# Fitting a helical minibinder to ribosomal protein bS16

The surface considered here belongs to small ribosomal subunit protein bS16 from Planctomycetota. It spans strands, loops and helices, and it mixes aromatic and aliphatic side chains with numerous arginines. An 89-residue minibinder was varied against it, with each variant built on the current lead. All structures and binding outcomes came from computational prediction rather than measurement.

Target sequence: MVRIRLQRQGRRNAPFYRLNAIDQRTRRDGRVIEALGWFNPLEKDAEKQLSLNGERIQYWLSVGAQPTETVRDMLGRAELLPAKMKEQWEADRKHARDVVEQKKAAAEAEAAAAAAGEGEKAQG

Starting binder sequence: DEEEEEEEEAFKAIDELIKFLKRLIEERLLKNEEAFIRVNYIISEMYNFLDYMAEVSKNKEKIEELLDYLDDVEEKFLMQYLEYKEENQ

Predicted complex (target, then binder):
């Protein structure tokens, strides 16, 4: 199975990543089938931060290559996911946002209740 | 056997460090770009250390297990880092 994965440029390099199509059996420094782009998170210019070969990425996706979850998210934000995969990505992303919002709301409600309880005790 | 016990302690320490990073990511405790940059450097040094151990240790299966664990945590870290960059541009 072919995977599409971000790989750290050398193990010593500070945060630069290459996007590669790889054979799933090659886990780490394995055979790169095709270089598909790169990501440099330290770059301040958004146009120079990320490079994606959209045509080659879409080809690999069309033949069943499986992106990692992070790559799927990256490709979704770059509008490179095929319709079915995009639909699933959007559903998963919405669900994850809902869970985070529910946790945040619960935490804020607990903090507000605690603060209200402390305020009532301090009234005097 | 003494060398194996020392390696087992080192493997346990690395496992706990990976769990600590995982917690930072899952609880979204990385709040600014400097924090992401520093965690990225920490992950790089952990890979460097595990690669060194893979060259010298007899317990290659445990090292591969830890590398797989670190790979999973790195994937989550990168997803969150990409989200941060998008939200703060």
């Amino acid at each position: 199975m072919v995977r599409i994965r971000l790989q750290r440029q050398g193990r010593r390099n500070a945060p630069f990543y290459r996007l590669n199509a790889i054979d799933q059996r090659t886990r780490r420094d394995g055979r790169v089938i095709e270089a598909l782009g790169w990501f440099n998170p330290l770059e301040k210019d958004a146009e120079k931060q990320l490079s994606l070969n959209g045509e080659r990425i879409q080809y690999w996706l069309s033949v069943g290559a499986q992106p990692t979850e992070t790559v799927r998210d990256m490709l979704g934000r770059a509008e490179l996911l095929p319709a079915k995969m995009k639909e699933q990505w959007e559903a998963d992303r919405k669900h994850a946002r809902d869970v985070v919002e529910q946790k945040k709301a619960a935490a804020e409600a607990e903090a507000a209740a605690a603060a209200a309880g402390e305020g009532e005790k301090a009234q005097g | 056997d003494e060398e194996e016990e020392e390696e087992e302690e080192a493997f346990k320490a690395i496992d706990e460090l990976i769990k600590f990073l995982k917690r930072l990511i899952e609880e979204r405790l990385l709040k600014n770009e400097e924090a992401f940059i520093r965690v990225n450097y920490i992950i790089s040094e952990m890979y460097n250390f595990l690669d060194y151990m893979a060259e010298v240790s007899k317990n290659k299966e445990k090292i591969e297990e830890l590398l797989d664990y670190l790979d999973d945590v790195e994937e989550k870290f990168l997803m969150q880092y990409l989200e941060y960059k998008e939200e703060n541009q």

## The third helix and the target's helical face

The first variant combined Glu33→Arg, Met79→Ile and Leu82→Phe, and its predicted affinity was far higher than that of the starting design, which could not be placed reliably on the target. On the binder's third helix, Phe82 lay against target Phe39, Thr70, Met74 and Arg77, while Ile79 met target Glu69, Thr70 and Asp73. On the second helix, Arg33 hydrogen-bonded to the backbone of target Leu42, despite lying near the like charge of target Lys44.

A phenyl ring plausibly suited the aromatic and methionine side chains opposite it, although no replacement could be credited alone. All three were carried forward.

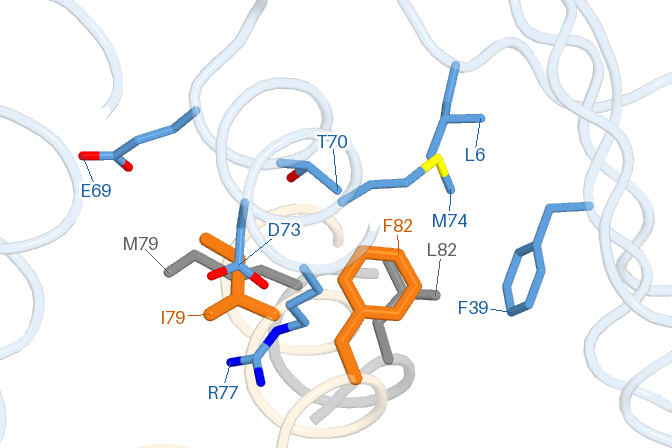
Leu82→Phe and Met79→Ile near target Phe39, Thr70, Asp73 and Met74, with old side chains gray, new ones orange and target residues blue. The close-ups each come from a single predicted structure, whose polar contacts are dashed; the discussion ignores those that don't recur across predictions.

Glu55→Trp, on the second helix, left predicted affinity essentially unchanged. Neither side chain made a persistent contact with the target, so the large ring apparently found nothing to cover. It was not retained.

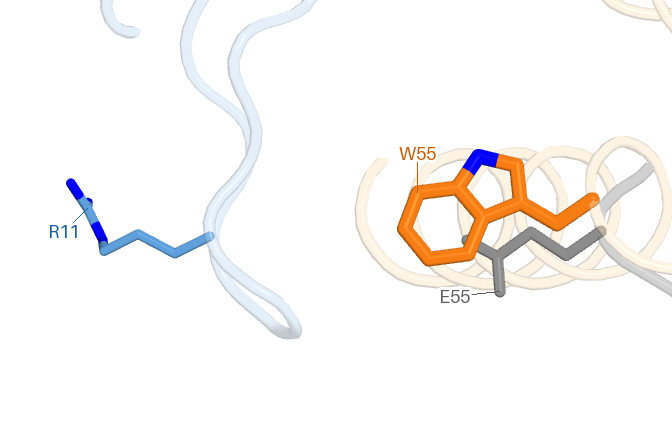
Glu55→Trp shown with target Arg11.

A variant carrying Ile37→Val, Leu78→Gln and Phe82→Val was predicted to bind far worse and was discarded. In the current lead, Ile37 had rested on target Leu42, Leu78 on target Tyr17 and Thr70, and Phe82 on the patch around target Met74. The variant had no dependable binding arrangement. Shrinking two hydrophobic side chains and making another polar probably removed too much nonpolar surface.

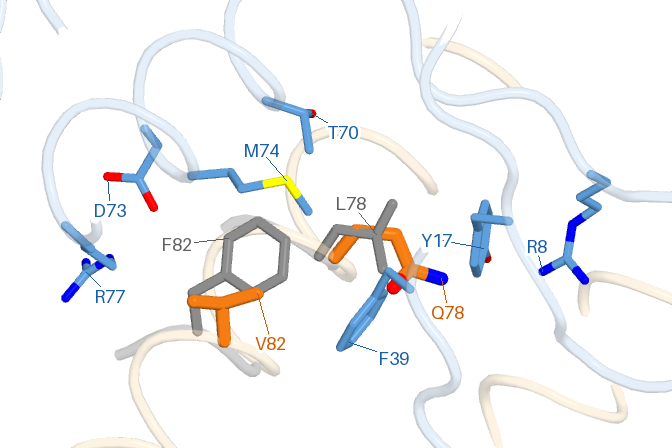
Phe82→Val and Leu78→Gln superimposed on the earlier design's pose, with target Tyr17, Phe39, Thr70 and Met74.

Together, Asp71→Glu, Tyr81→Phe, Phe82→Leu and Glu86→Gln were predicted to be severely damaging. Binder Leu82 still reached target Phe39 and Met74, but no longer Thr70 or Arg77. Lacking a hydroxyl, binder Phe81 lost the hydrogen bond to the backbone of target Pro41. Binder Gln86 offered target Arg77 a hydrogen bond in place of a salt bridge, and binder Glu71 paired with target Arg28 but not Arg5. New contacts elsewhere evidently did not compensate, and the current lead stood.

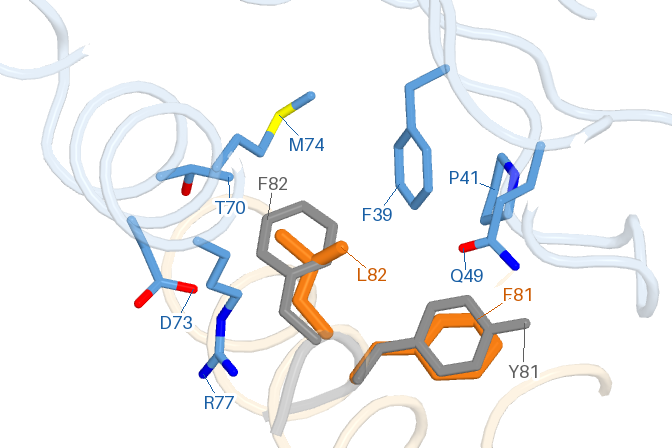
Phe82→Leu and Tyr81→Phe beside target Phe39, Pro41, Met74 and Arg77.

## The patch around target Tyr17 and its margins

The single replacement Asn40→Phe, on the second helix, was predicted to be advantageous and entered the current lead. The asparagine had hydrogen-bonded to target Arg8 and Tyr17 and touched Pro15. The phenylalanine gave up those bonds and lay among target Pro15, Tyr17, Phe39 and Pro41. Proline and aromatic rings present nonpolar faces, and covering them was probably worth more than hydrogen bonds that water could also supply.

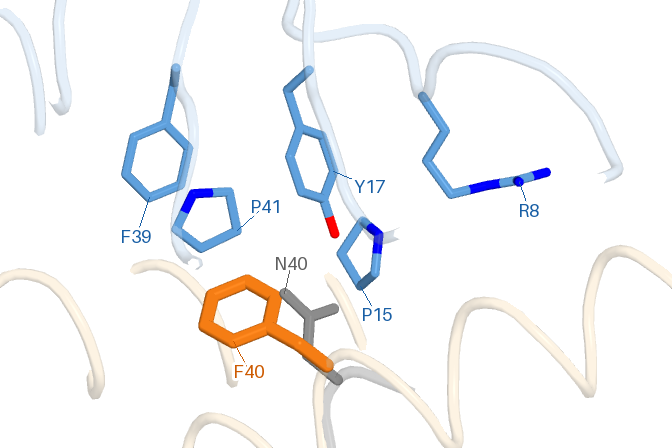
Asn40→Phe with target Arg8, Pro15, Tyr17, Phe39 and Pro41.

With Phe40→Tyr, Tyr47→Phe, Glu55→Lys and Leu78→Phe, predicted affinity was lower, and the set was dropped. Binder Phe78 extended to target Phe39 and Pro41, while binder residues 40 and 81 both lost contact with that phenylalanine, suggesting that the rings competed for space. Binder Lys55 also forfeited the salt bridge that the current lead's glutamate now made with target Arg11. Binder residue 47 stayed against target Arg8.

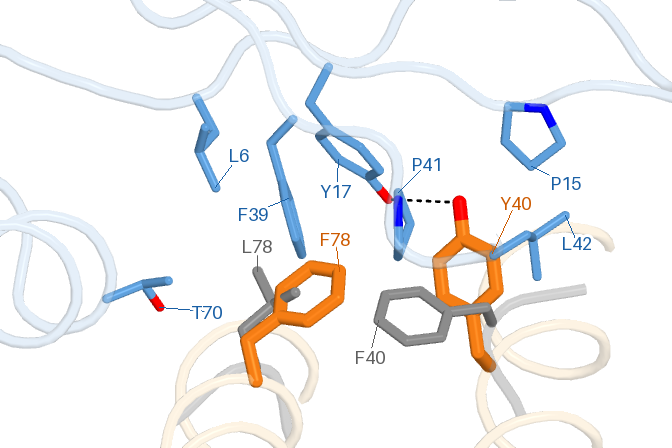
Phe40→Tyr and Leu78→Phe near target Pro15, Tyr17, Phe39 and Pro41.

On its own, Leu78→Met was predicted to be tolerated, with no clear gain. The flexible methionine preserved the contacts with target Tyr17 and Thr70 and also reached Leu6 and Phe39. Touching more residues thus did not guarantee higher predicted affinity, and leucine was kept.

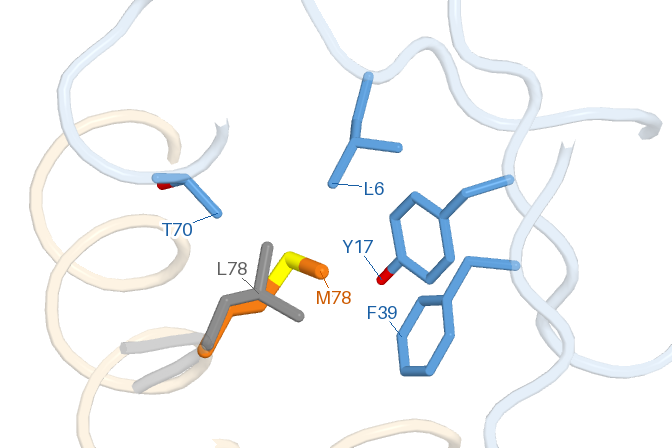
Leu78→Met among target Leu6, Tyr17, Phe39 and Thr70.

The Glu55→Ile variant was predicted to bind about as well as the current lead, which remained in place. Isoleucine only grazed target Arg11, where glutamate had formed a salt bridge. That ion pair therefore seemed to contribute little, as is common for charges exposed to water.

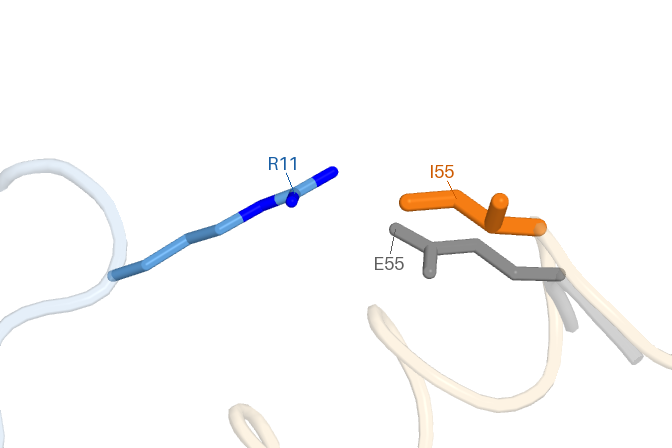
Glu55→Ile beside target Arg11.

Combining Arg28→Phe, Arg33→Tyr, Phe40→Leu and Phe82→Trp in the binder lowered predicted affinity, so none was adopted. Binder Leu40 still touched target Pro15 and Pro41 but lost Tyr17 and Phe39, a plausible source of the decline. Binder Trp82 kept its predecessor's partners and added target Asp73, and binder Tyr33 bonded to the target backbone at Pro41 and Leu42. Phe28, in a binder loop, made no lasting contact. The effect of the tryptophan could not be separated from the rest.

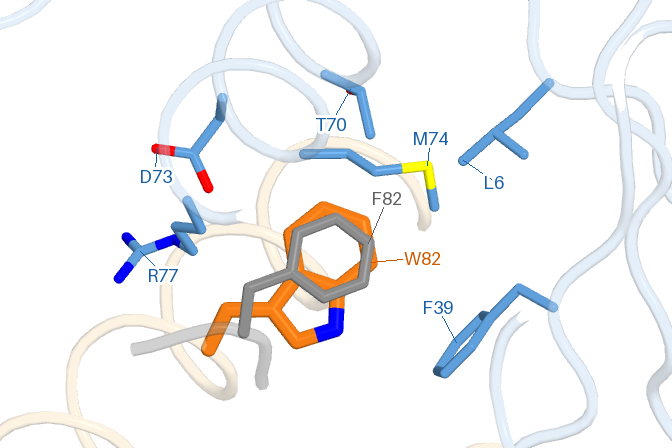
Phe82→Trp with target Phe39, Thr70, Asp73, Met74 and Arg77.

## The arginine-rich rim

For Asp51→Ala, Glu64→Trp and Glu74→Arg, the prediction was worse binding, and the current lead was kept. Binder Glu74 had hydrogen-bonded to target Tyr17. The arginine bonded to the backbone of target Leu6 instead and brought a positive charge close to target Arg5. Binder Trp64 lay against target Arg28 without the former salt bridge, while binder residue 51 had no regular partner in either form. Removing acidic groups opposite such a basic surface was a likely cost.

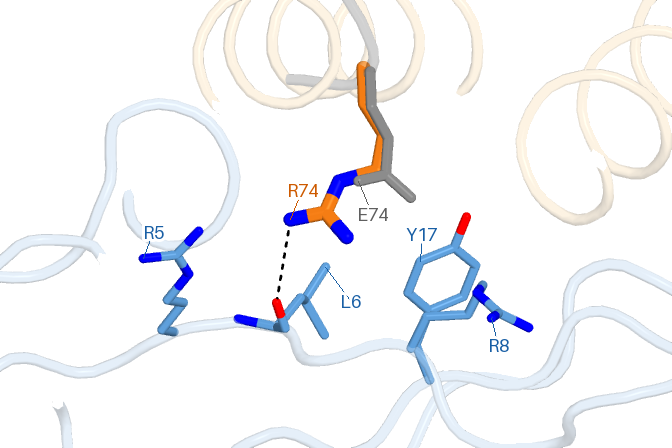
Glu74→Arg near target Arg5, Leu6, Arg8 and Tyr17.

Glu55→Asn, Glu83→Arg and Glu86→Ala were jointly predicted to be damaging and were not kept. Binder Ala86 lost the salt bridges to target Arg77 and Arg93, and binder residue 83 merely brushed target Arg77 before and after. The bridge to target Arg11 also disappeared, but its loss had been tolerated earlier. This pointed toward the removal of binder Glu86 or the more positive overall charge.

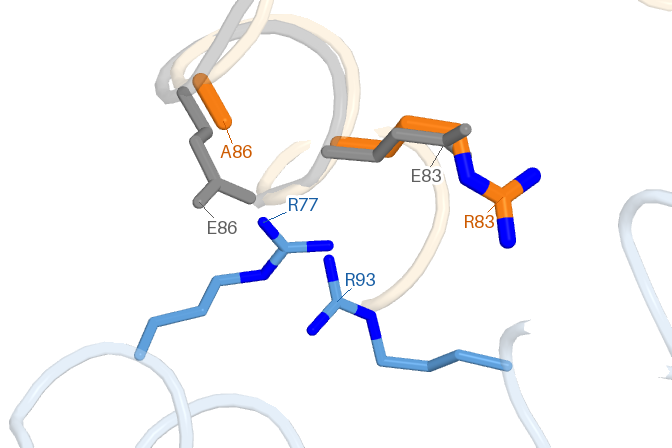
Glu86→Ala and Glu83→Arg with target Arg77 and Arg93.

A variant with Ile37→Ser, Glu45→Ser, Asp68→Asn and Lys85→Leu was predicted to bind better and became the current lead. Binder Leu85 traded a hydrogen bond to target Gln49 for nonpolar contact with target Phe39. Nearby, binder Tyr81 bonded to the backbone of target Pro41, and binder Gln89 took up target Gln49. Binder Asn68 gave up salt bridges to target Arg27 and Arg28 but lay against both, bonding through its own backbone to the former.

Binder Ser37 scarcely reached target Leu42, and binder Ser45 had no consistent contact. Better coverage around target Phe39 may have supplied the gain, but these replacements were not tested separately.

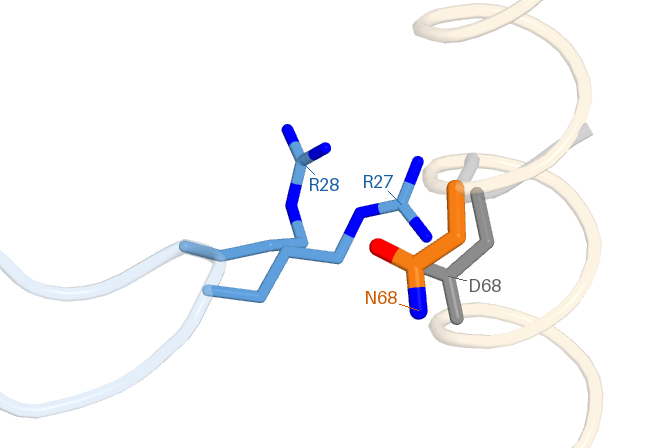
Asp68→Asn beside target Arg27 and Arg28.

## The surface around target Thr70 and Met74

Ile79→Met made no appreciable difference to predicted affinity, and isoleucine stayed. Both side chains rested on target Glu69, Thr70 and Asp73, suggesting that either a branched or a straight nonpolar chain could cover the carbon portions of these polar residues.

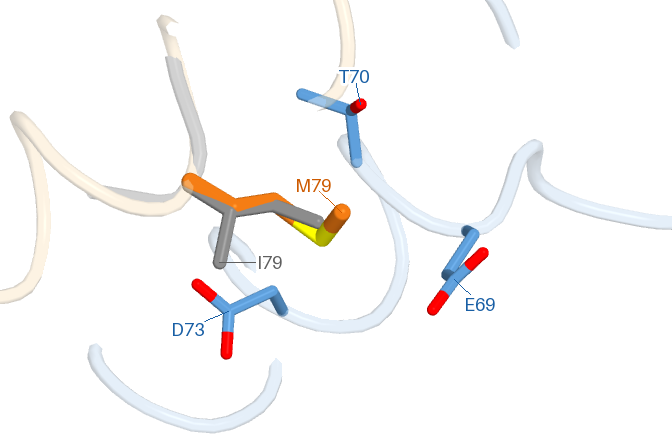
Ile79→Met against target Glu69, Thr70 and Asp73.

After Phe40→His, Glu64→Asp, Phe82→Trp and Glu86→Asp, predicted affinity was far lower, and the variant was set aside. The shorter binder Asp64 no longer reached target Arg28, and binder Leu85 lost target Phe39. Yet binder His40, Trp82 and Asp86 all kept their predecessors' partners, and the histidine added a hydrogen bond to target Tyr17. The contacts did not fully explain so large a decline, although histidine's polarity or tryptophan's bulk may have contributed.

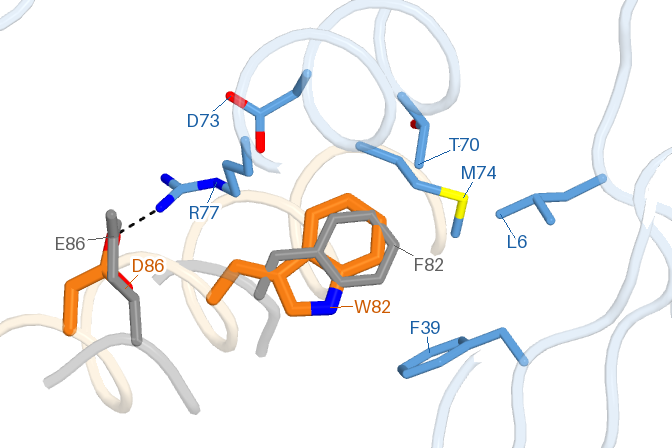
Phe82→Trp and Glu86→Asp near target Phe39, Met74 and Arg77.

The combination of Asn48→Phe, Asn68→Asp and Phe82→Tyr was predicted to bind far worse, leaving the current lead unchanged. Binder Phe48 settled against target Arg12, and binder Asp68 recovered its salt bridges, though binder Asp72 lost its own to target Arg27. Binder Tyr82 reached target Leu50 but left Thr70 and Asp73. The added hydroxyl may have displaced the ring, but its effect was not isolated.

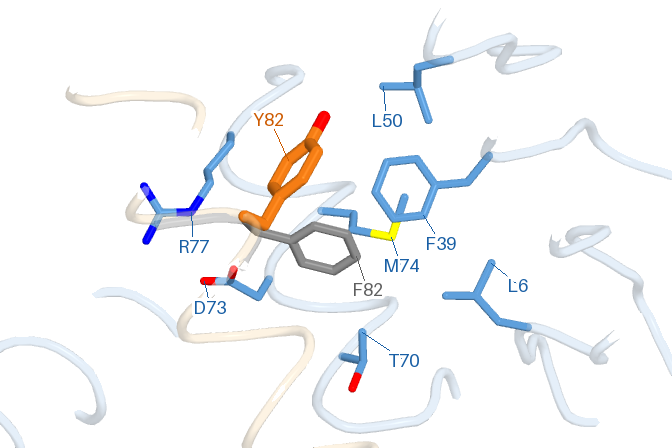
Phe82→Tyr with target Phe39, Leu50, Thr70, Asp73 and Met74.

Glu75→Asp, Phe82→Met, Glu83→Asn and Glu86→Lys were predicted to be highly damaging as a group and were rejected. Binder Met82 retained only target Met74 from the patch that the ring had covered. Binder Lys86 replaced a salt bridge with a positive charge near target Arg77 and Arg93. Lost packing and repulsion probably outweighed a new hydrogen bond from binder Asn83 to target Arg77. The backbone bond from binder residue 75 to target Thr70 survived.

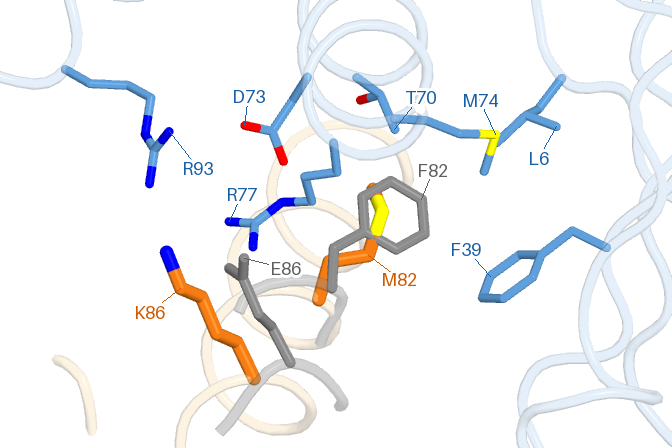
Phe82→Met and Glu86→Lys near target Phe39, Met74, Arg77 and Arg93.

## The complete interface

The best design overall carried Glu33→Arg, Ile37→Ser, Asn40→Phe, Glu45→Ser, Asp68→Asn, Met79→Ile, Leu82→Phe and Lys85→Leu. It was predicted to bind far better than the starting design, with a confidently modelled interface.

Final binder sequence: DEEEEEEEEAFKAIDELIKFLKRLIEERLLKNREAFSRVFYIISSMYNFLDYMAEVSKNKEKIEELLNYLDDVEEKFLIQYFEYLEENQ

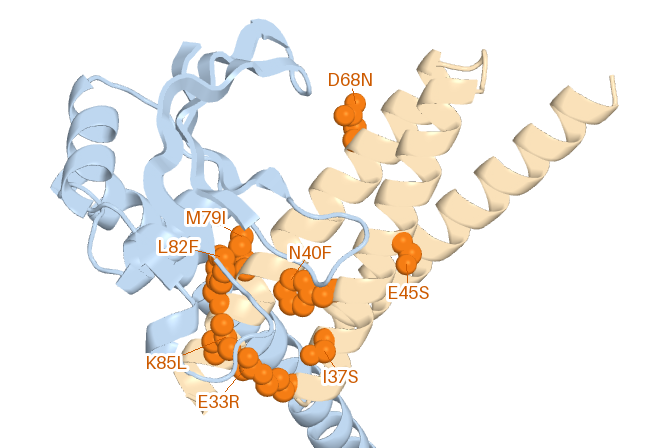
The final complex, with the target pale blue, the binder pale orange and side chains that differ from the start as orange spheres.

The predictions favored a nonpolar center built on phenylalanines at binder positions 40 and 82, the first covering target Pro15, Tyr17 and Pro41, and the second target Phe39, Thr70 and Met74. Only the benefit of Phe40 was isolated, but every variant that replaced Phe82 had lower predicted affinity. Binder Tyr81 and Leu85 extended this surface, along with Leu78 and Ile79, either of which could be methionine.

Around that center, the favored design set binder Glu64 and Asp71 against target Arg28, binder Asp72 against target Arg27, and binder Glu86 against target Arg77, with binder Glu74 hydrogen-bonded to target Tyr17. Salt bridges from binder positions 55 and 68 appeared dispensable. On the evidence of combined replacements, the predictions argued against smaller, bulkier or more polar substitutes for the two phenylalanines, and against positive charges facing the target's arginines.